# Reading a nanobody interface with a DUF1883 protein

The starting design is a 118-residue nanobody (VHH) that sits against a loop of its target, a bacterial DUF1883 domain-containing protein. All structures and binding effects described here are computed, and none has been measured.

Target sequence: MNHLNNEFDADAGDVAEVTLDRAANVLLMDSSNYDNYKQGRKYRYYGGYATKSPVRLAVPKHGHWHVVVDLGGGPGQVRASTRLLSGASV

Starting design: EVKLVESGGGLVQPGGSLRLSCAASGFTFSSYDMGWYRQTPGKQRDLVADIQPNGTKFYGDSVKGRFTISRDNTKNTVYLQMNSLKPEDTAVYYCAAEDMSSPDEDYWGQGTQVTVSS

Predicted structure:
């Protein structure tokens, strides 16, 4: 499936802030679930279909994470950027 | 209380068909990932089919092309159409609900027996 992927290391409580130019699926997943996503296998994720920007997704635990933006196999393109906000006030 | 109730299992000859149903209550059905799993004695539960809230479907390799998952959000029901059944499809089939906003809370039905035999 055509998609955007932005990956990063993060800790529990960090927030992925995603800016979109149109409605899209915005999915947060760990590396094993991203591998499943790419292979067309069942995957687990946080988030879902977003109609407003920015989208904020909390990182549930320490690890390497992927923000995936897709259109559910629908036509067109989406532009997205991701930044990671620390859960600590730092 | 979350309840998942499977029905439609039974005995069928090889090459036959069955349709499983899973009626759900106690949660917002339209927001859950719904699936069918199966288990034979001595083995772990295997994914048979899964359907996301957006309609995206996944199948186990051994059932692709023979089984079709679907859902009806107005009836809070998920279905499994099982065609061209084989003896190796014999198992207990379980309905599952997975909440993607609370991924530690998966729910399971009690299971329904499917037996494919002459």
């Amino acid at each position: 499936m055509n998609h955007l992927n932005n990956e990063f290391d993060a800790d529990a409580g960090d927030v992925a802030e995603v800016t979109l130019d149109r409605a899209a699926n915005v999915l947060l997943m760990d590396s094993s679930n991203y591998d499943n996503y790419k292979q067309g296998r069942k995957y687990r994720y946080y988030g879902g279909y977003a109609t407003k920007s920015p989208v904020r997704l909390a990182v549930p635990k320490h690890g390497h994470w992927h923000v995936v933006v897709d259109l559910g196999g629908g036509p067109g393109q989406v532009r997205a950027s991701t930044r990671l906000l620390s859960g600590a006030s730092v | 209380e979350v309840k998942l109730v499977e029905s439609g299992g039974g005995l069928v000859q090889p090459g036959g068909s069955l349709r499983l149903s899973c009626a759900a209550s106690g949660f917002t059905f339209s927001s859950y990932d719904m699936g069918w799993y199966r288990q034979t004695p001595g083995k772990q539960r295997d994914l048979v089919a899964d359907i996301q809230p957006n309609g995206t479907k996944f199948y186990g390799d051994s059932v692709k092309g023979r089984f079709t998952i679907s859902r009806d959000n107005t009836k809070n029901t998920v279905y499994l159409q099982m065609n061209s059944l084989k003896p190796e499809d014999t198992a207990v089939y379980y309905c599952a609900a997975e909440d993607m906003s609370s991924p530690d809370e998966d729910y399971w039905g009690q299971g329904t027996q499917v037996t494919v035999s002459s």

Numbering is sequential along each chain, without an antibody scheme. Residues belong to the binder unless marked as the target's.

Target K42 hydrogen-bonds with framework Y37, rests against framework L47, and forms salt bridges with D50 in CDR2 and E98 in CDR3. Target R44 pairs with E98 and D106. Along the same loop, Q52 and F58 in CDR2 meet target G40 through Y43, while M100 and P103 in CDR3 meet target R44 through Y46. Each mutant is made from, and compared with, the best design so far, called the incumbent.

## 1. S101M

Problem: S101 in CDR3 has no steady contact with the target. What does a longer, hydrophobic methionine do here?

Solution: The mutant ranks about the same, so the starting design stays. M101 only grazes target G47, apparently too little to matter.

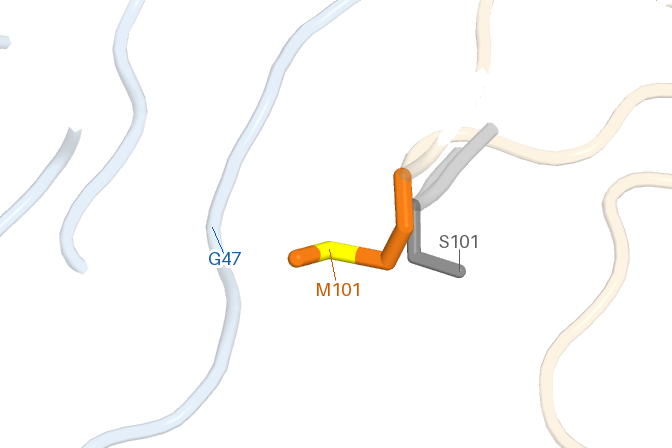
S101M near target G47, with the old side chain gray, the new one orange and target residues blue. Only one of the repeated predictions is pictured each time, with dashes for its possible hydrogen bonds; the discussion ignores those that don't recur across predictions.

## 2. Q52N, M100G, E105L

Problem: Q52 hydrogen-bonds to target Y43, M100 lies against target R44 and Y45, and E105 in CDR3 has no lasting target contact. How do these substitutions fare together?

Solution: They are predicted to weaken binding and are dropped. The mutant cannot be placed reliably on the target, so contacts offer no explanation.

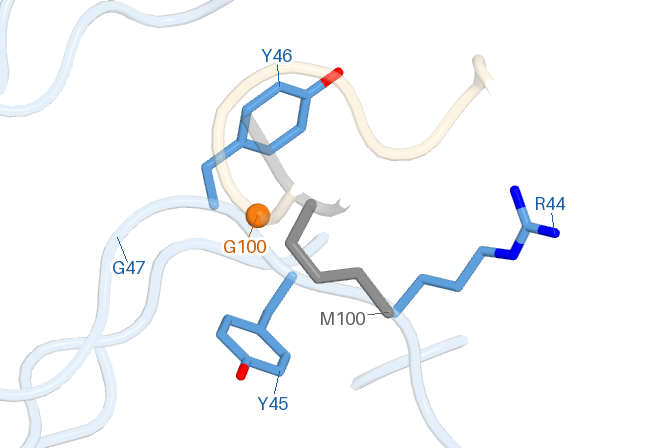
M100G beside target R44, Y45, Y46 and G47.

## 3. Q52W, E98Q, M100W

Problem: Q52 bonds to target Y43, E98 pairs with target K42 and R44, and M100 touches target R44 and Y45. What follows from two tryptophans and a neutral amide?

Solution: This mutant ranks worse and is set aside. Its pose is uncertain. Glutamine cannot form salt bridges, but the added bulk could equally be responsible.

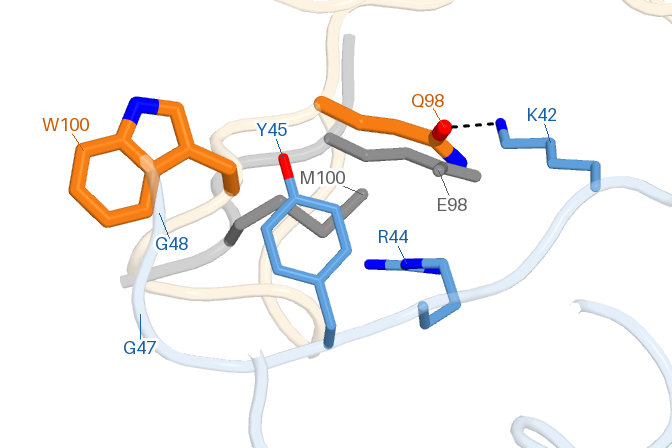
M100W and E98Q with target K42, R44 and Y45.

## 4. D33G, F58M, P103R

Problem: D33 in CDR1 has no steady target partner, and F58 covers target G40 through Y43. P103 touches target Y46 and makes a backbone hydrogen bond with target R44. Does replacing all three help or hurt?

Solution: It is expected to hurt, and the incumbent stands. No dependable pose emerges, and the three effects cannot be separated.

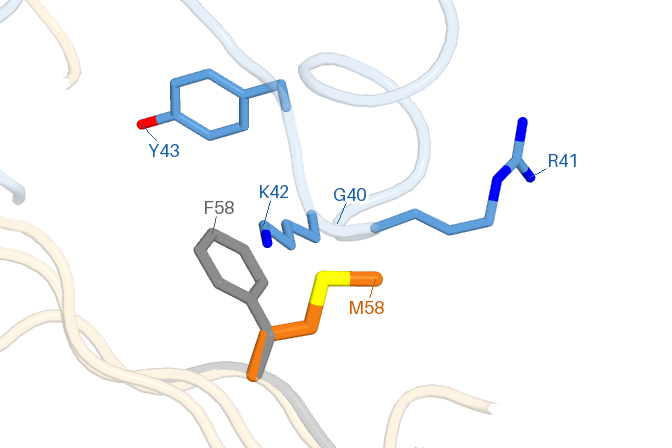
F58M laid onto the earlier design's pose, beside target G40 through Y43.

## 5. F58Y

Problem: The F58 ring lies across target G40, R41, K42 and Y43. What happens when it gains a hydroxyl?

Solution: The result is a poorer predicted binder, which is not kept. Although its pose is unresolved, the single substitution shows a preference for phenylalanine, perhaps because the hydroxyl lacks room or a bonding partner.

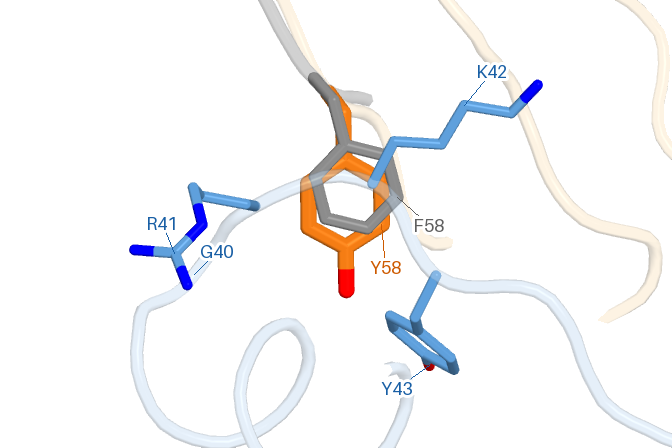
F58Y with target G40, R41, K42 and Y43.

## 6. F58Y, P103G, D106E

Problem: F58 covers target G40 through Y43, P103 meets target R44 and Y46, and D106 in CDR3 pairs with target R44. How does tyrosine fare alongside a flexible glycine and a longer acid?

Solution: The combination is inferior by the score, and the start remains the incumbent. There is no trustworthy pose. F58Y hurts alone and may contribute here.

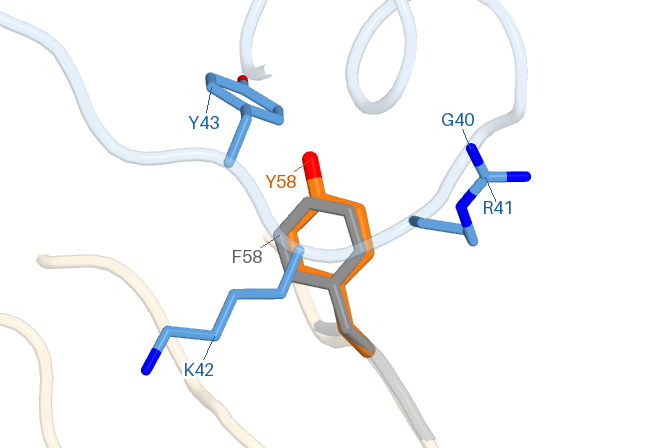
F58Y superimposed on the earlier design's pose, near target G40 through Y43.

## 7. D33N, M100G, S102D

Problem: M100 rests on target R44 and Y45, while neither D33 nor CDR3's S102 steadily touches the target. What comes of removing the methionine side chain, neutralizing one acid and adding another?

Solution: The mutant ranks better and becomes the incumbent. G100 makes a backbone hydrogen bond with target R44, N33 brushes target K42, and D102 brushes target R44 and Y46. S101 takes over from P103 against target Y46. Glycine may let CDR3 settle closer, though no substitution is isolated, and M100G also appears in the poorer mutant 2.

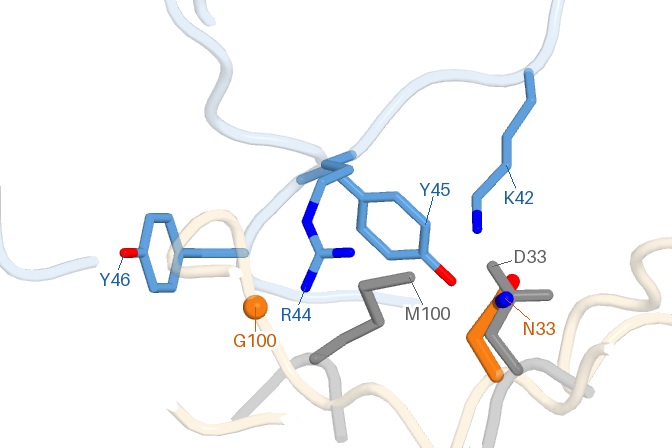
M100G and D33N with target K42, R44, Y45 and Y46.

## 8. P53G

Problem: P53 in CDR2 makes only glancing contact with target Y45. What is the effect of glycine?

Solution: Binding is predicted to weaken, so proline stays. G53 has no steady target contact. Since little contact is lost, proline's value may lie in holding CDR2 in shape.

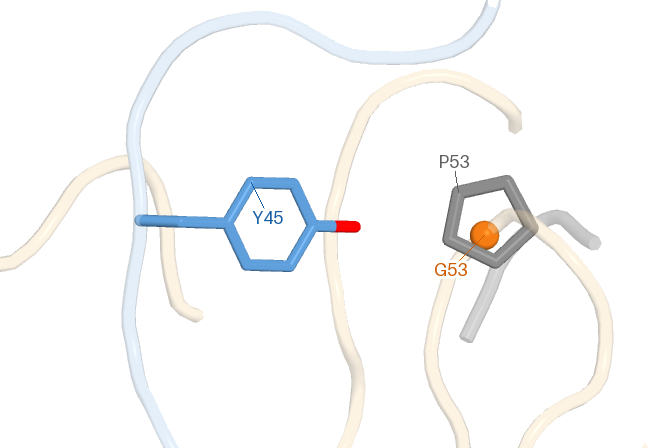
P53G near target Y45.

## 9. S101M

Problem: S101 now lies against target Y46 and has a backbone hydrogen bond with target R44. What does methionine do in this setting?

Solution: It gives a far better predicted binder, the new incumbent. M101 nestles against target M29, D30, R44, Y45, Y46 and W65, a partly aromatic patch suited to a flexible hydrophobic chain. The same substitution is neutral in mutant 1, so the changes in mutant 7 probably bring this patch within reach.

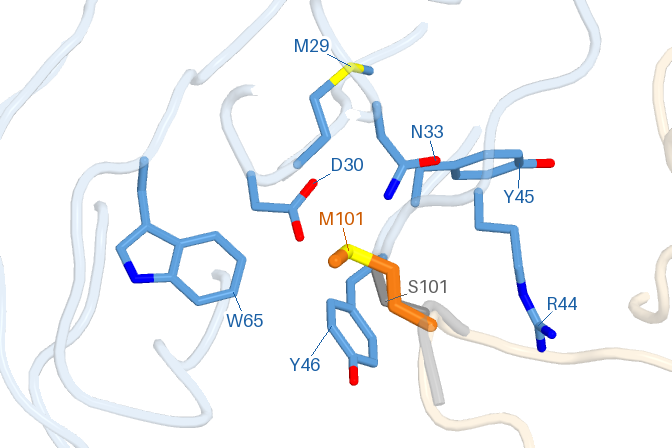
S101M among target M29, D30, R44, Y45, Y46 and W65.

## 10. N33Q, N54S, M101F

Problem: Binder N33 grazes target K42, N54 in CDR2 grazes target N25, and M101 occupies the patch around target Y46 and W65. How do a longer amide, a serine and an aromatic ring compare?

Solution: They rank far worse and are discarded. F101 touches target Y46, K61 and W65 but gives up target M29, D30, R44 and Y45, and S54 has no steady partner. The decline comes despite Q33 bonding to the backbone of target Y43 and E98 regaining a salt bridge with target R44. The rigid ring may fit poorly, but it is not tested alone.

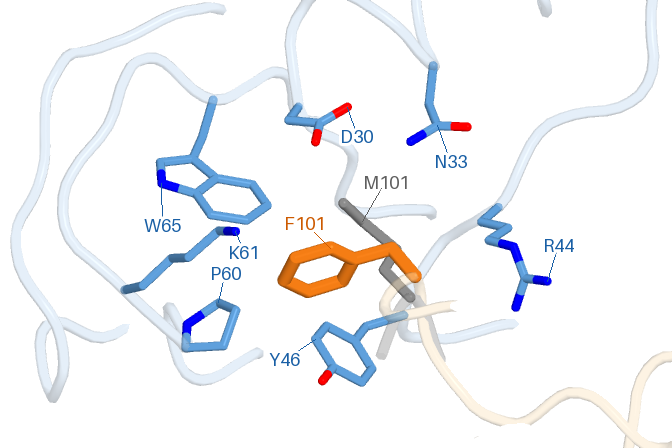
M101F with target D30, R44, Y46, K61 and W65.

## 11. G100W

Problem: G100 has a backbone hydrogen bond with target R44. What happens when the smallest residue becomes the largest?

Solution: The substitution is expected to hurt greatly, and glycine is retained. No reliable pose is found. A bulky side chain plausibly prevents the backbone from approaching the target loop.

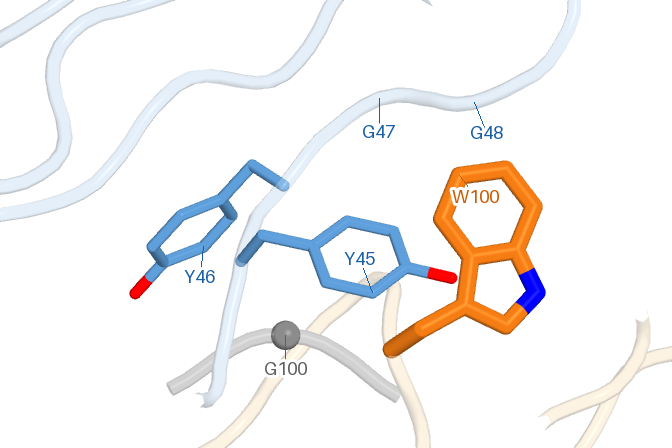
G100W beside target Y45, Y46, G47 and G48.

## 12. N33D, N54S, M101D

Problem: Binder N33 and N54 lightly touch target K42 and N25, respectively, while M101 contacts target M29, D30, R44 through Y46, and W65. What do two aspartates and a serine bring?

Solution: The mutant is superior by the score, and all three substitutions carry forward. D101 forms a salt bridge with target K61, lies against target R44 and Y46, and makes backbone and side-chain hydrogen bonds with that tyrosine. D33 rests against target Y45 and hydrogen-bonds to it, E98 recovers its salt bridge with target R44, and S54 makes no steady contact. Together, these polar gains seem to outweigh the lost hydrophobic contact and D101's closeness to the like charge of target D30.

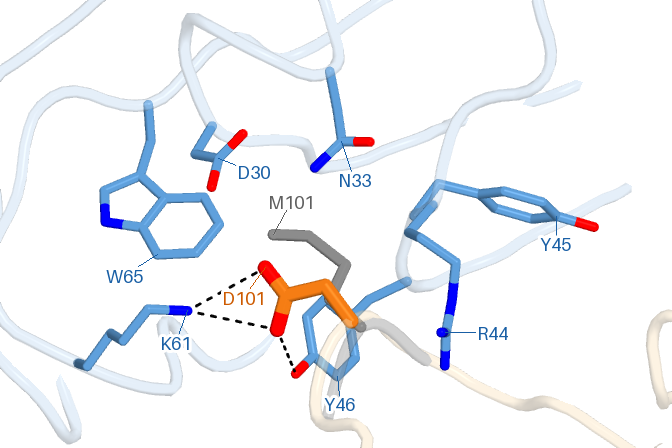
M101D with target D30, R44, Y46 and K61.

## 13. S31T, Q52N, D101M

Problem: S31 in CDR1 has no stable target contact, Q52 meets target Y43 and Y45, and D101 bonds with target Y46 and K61. How does methionine's return fare alongside two conservative substitutions?

Solution: The mutant ranks worse, leaving the incumbent in place. M101 regains its former patch, but D101's bonds disappear, as does E98's salt bridge with target R44. N52 still bonds to target Y43 but leaves target Y45, and T31 adds no contact. This fits a preference for aspartate at 101, although Q52N may share the cost.

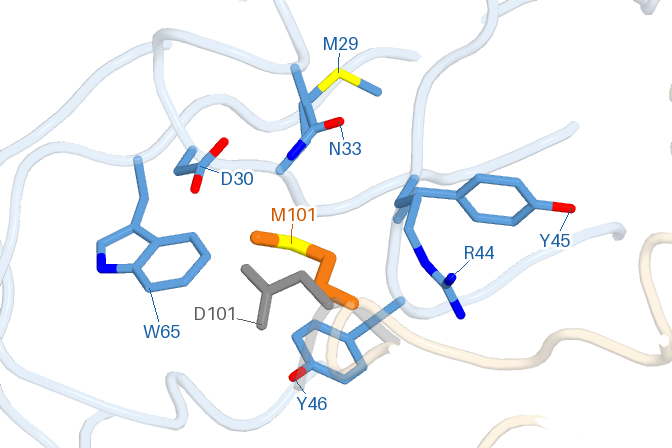
D101M among target M29, D30, R44, Y45, Y46 and W65.

## 14. Q52E, F58N, D101Y

Problem: Q52 contacts target Y43 and Y45, F58 covers target G40 through Y43, and D101 engages target R44, Y46 and K61. What results from an acid, a small amide and a tyrosine in their places?

Solution: Binding is predicted to weaken sharply, and none is kept. The pose is uncertain, but losing both the F58 ring and the D101 charge is a plausible cause.

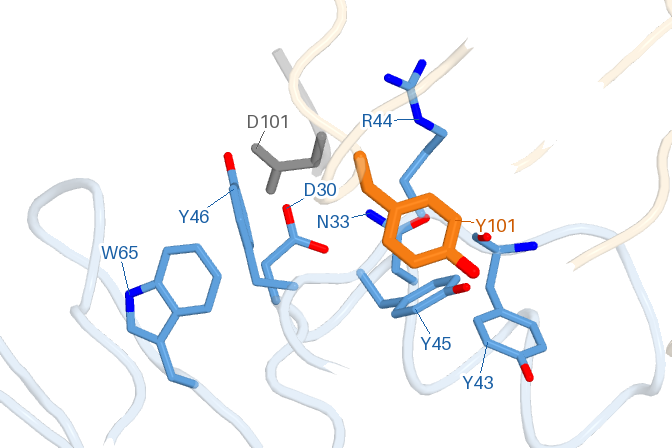
D101Y laid onto the earlier design's pose, near target D30, R44, Y46 and W65.

## 15. D106Y

Problem: D106 forms a salt bridge with target R44. How does tyrosine compare as a partner for this arginine?

Solution: It is far inferior by the score, so aspartate stays. Y106 lies against target R44 and hydrogen-bonds to it, and P103 returns to target Y46. However, E98 no longer rests against target R44, and G100 loses its backbone bonds with target R44 and Y45. The charge pair probably helps align the rest of CDR3.

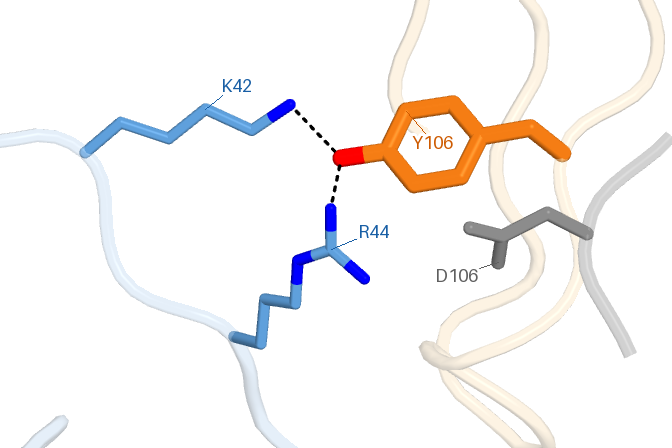
D106Y with target K42 and R44.

## 16. D102E

Problem: D102 only skims target R44 and Y46. What does one extra methylene do, with the charge unchanged?

Solution: The mutant ranks far worse and is rejected. E102 makes the same light contacts, while E98 loses its salt bridge with target R44. The longer acid may disturb the loop, but the contacts do not fully explain so large a drop.

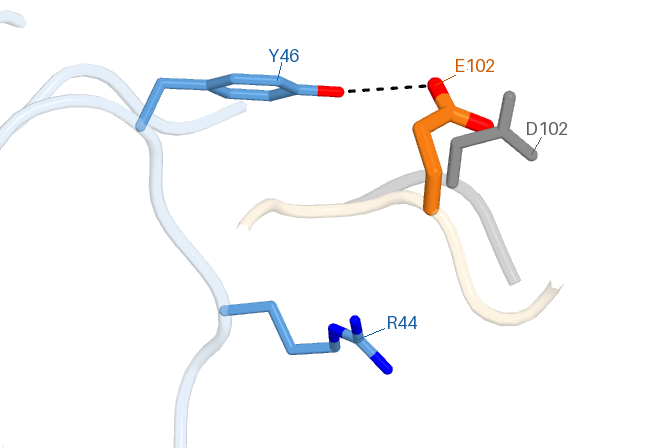
D102E beside target R44 and Y46.

## 17. D33L, F58Q, G100M

Problem: D33 hydrogen-bonds to target Y45, F58 lies over target G40 through Y43, and G100 makes backbone bonds with target R44 and Y45. How do two hydrophobic side chains and a glutamine fare?

Solution: They make a much poorer predicted binder, and the incumbent holds. Each substitution alters a contact residue, and without a credible pose none can be singled out.

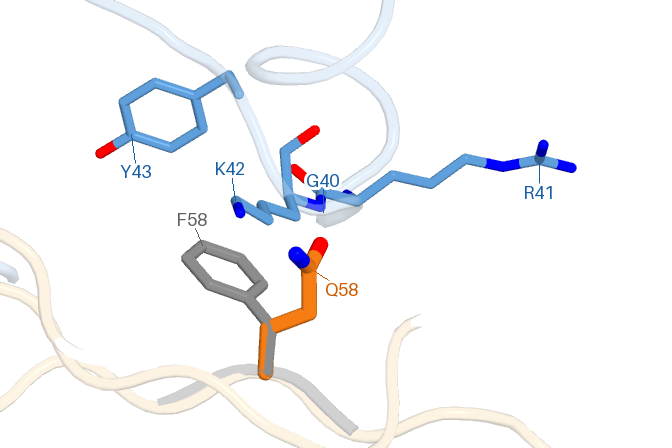
F58Q placed on the earlier design's pose, beside target G40 through Y43.

## 18. D33E, F58Y, D102Y

Problem: D33 bonds to target Y45, F58 spans target G40 through Y43, and D102 brushes target R44 and Y46. What happens when all three grow?

Solution: The set is expected to hurt badly and is not adopted. Its placement on the target is unresolved. F58Y and a different enlargement at 102 each hurt alone, so either position may contribute.

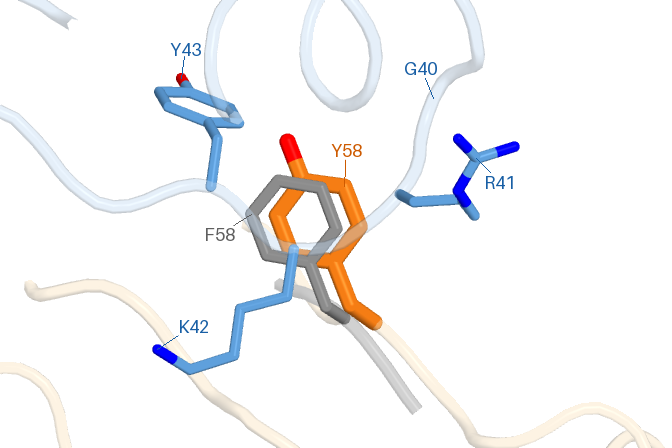
F58Y next to target G40, R41, K42 and Y43.

## What this target wants from a binder

The best design overall is mutant 12, which ranks far better than the start and has a confidently predicted interface. It carries N54S, M100G, S101D and S102D, with position 33 back at its original aspartate.

Final design: EVKLVESGGGLVQPGGSLRLSCAASGFTFSSYDMGWYRQTPGKQRDLVADIQPSGTKFYGDSVKGRFTISRDNTKNTVYLQMNSLKPEDTAVYYCAAEDGDDPDEDYWGQGTQVTVSS

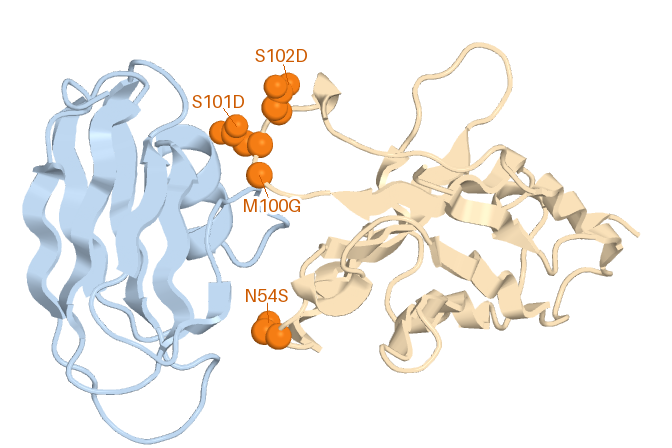
The whole final complex, with the target pale blue, the binder pale orange and side chains that differ from the start as orange spheres.

The predictions favor a binder that follows the target loop from G40 to Y46 and meets its positive charges with acids. Y37, L47, D50 and E98 surround target K42, although the first three are never varied. E98 and D106 hold target R44. Phenylalanine at 58 covers target G40 through Y43, while the polar Q52 and D33 hydrogen-bond to target Y43 and Y45, respectively.

In CDR3, the favored arrangement has glycine at 100 for close backbone bonding, followed by two aspartates. Methionine at 101 can exploit the patch around target W65, but the top-ranked combination uses aspartate to reach target Y46 and K61. S54 has no demonstrated benefit of its own.

The predictions disfavor tyrosine at 58 or 106 and tryptophan at 100. Aromatic residues at 101 also fare poorly, though they are tested only in combinations. P53 and D102 are best kept despite their faint contacts, since a residue that hardly meets the target may still position those that do.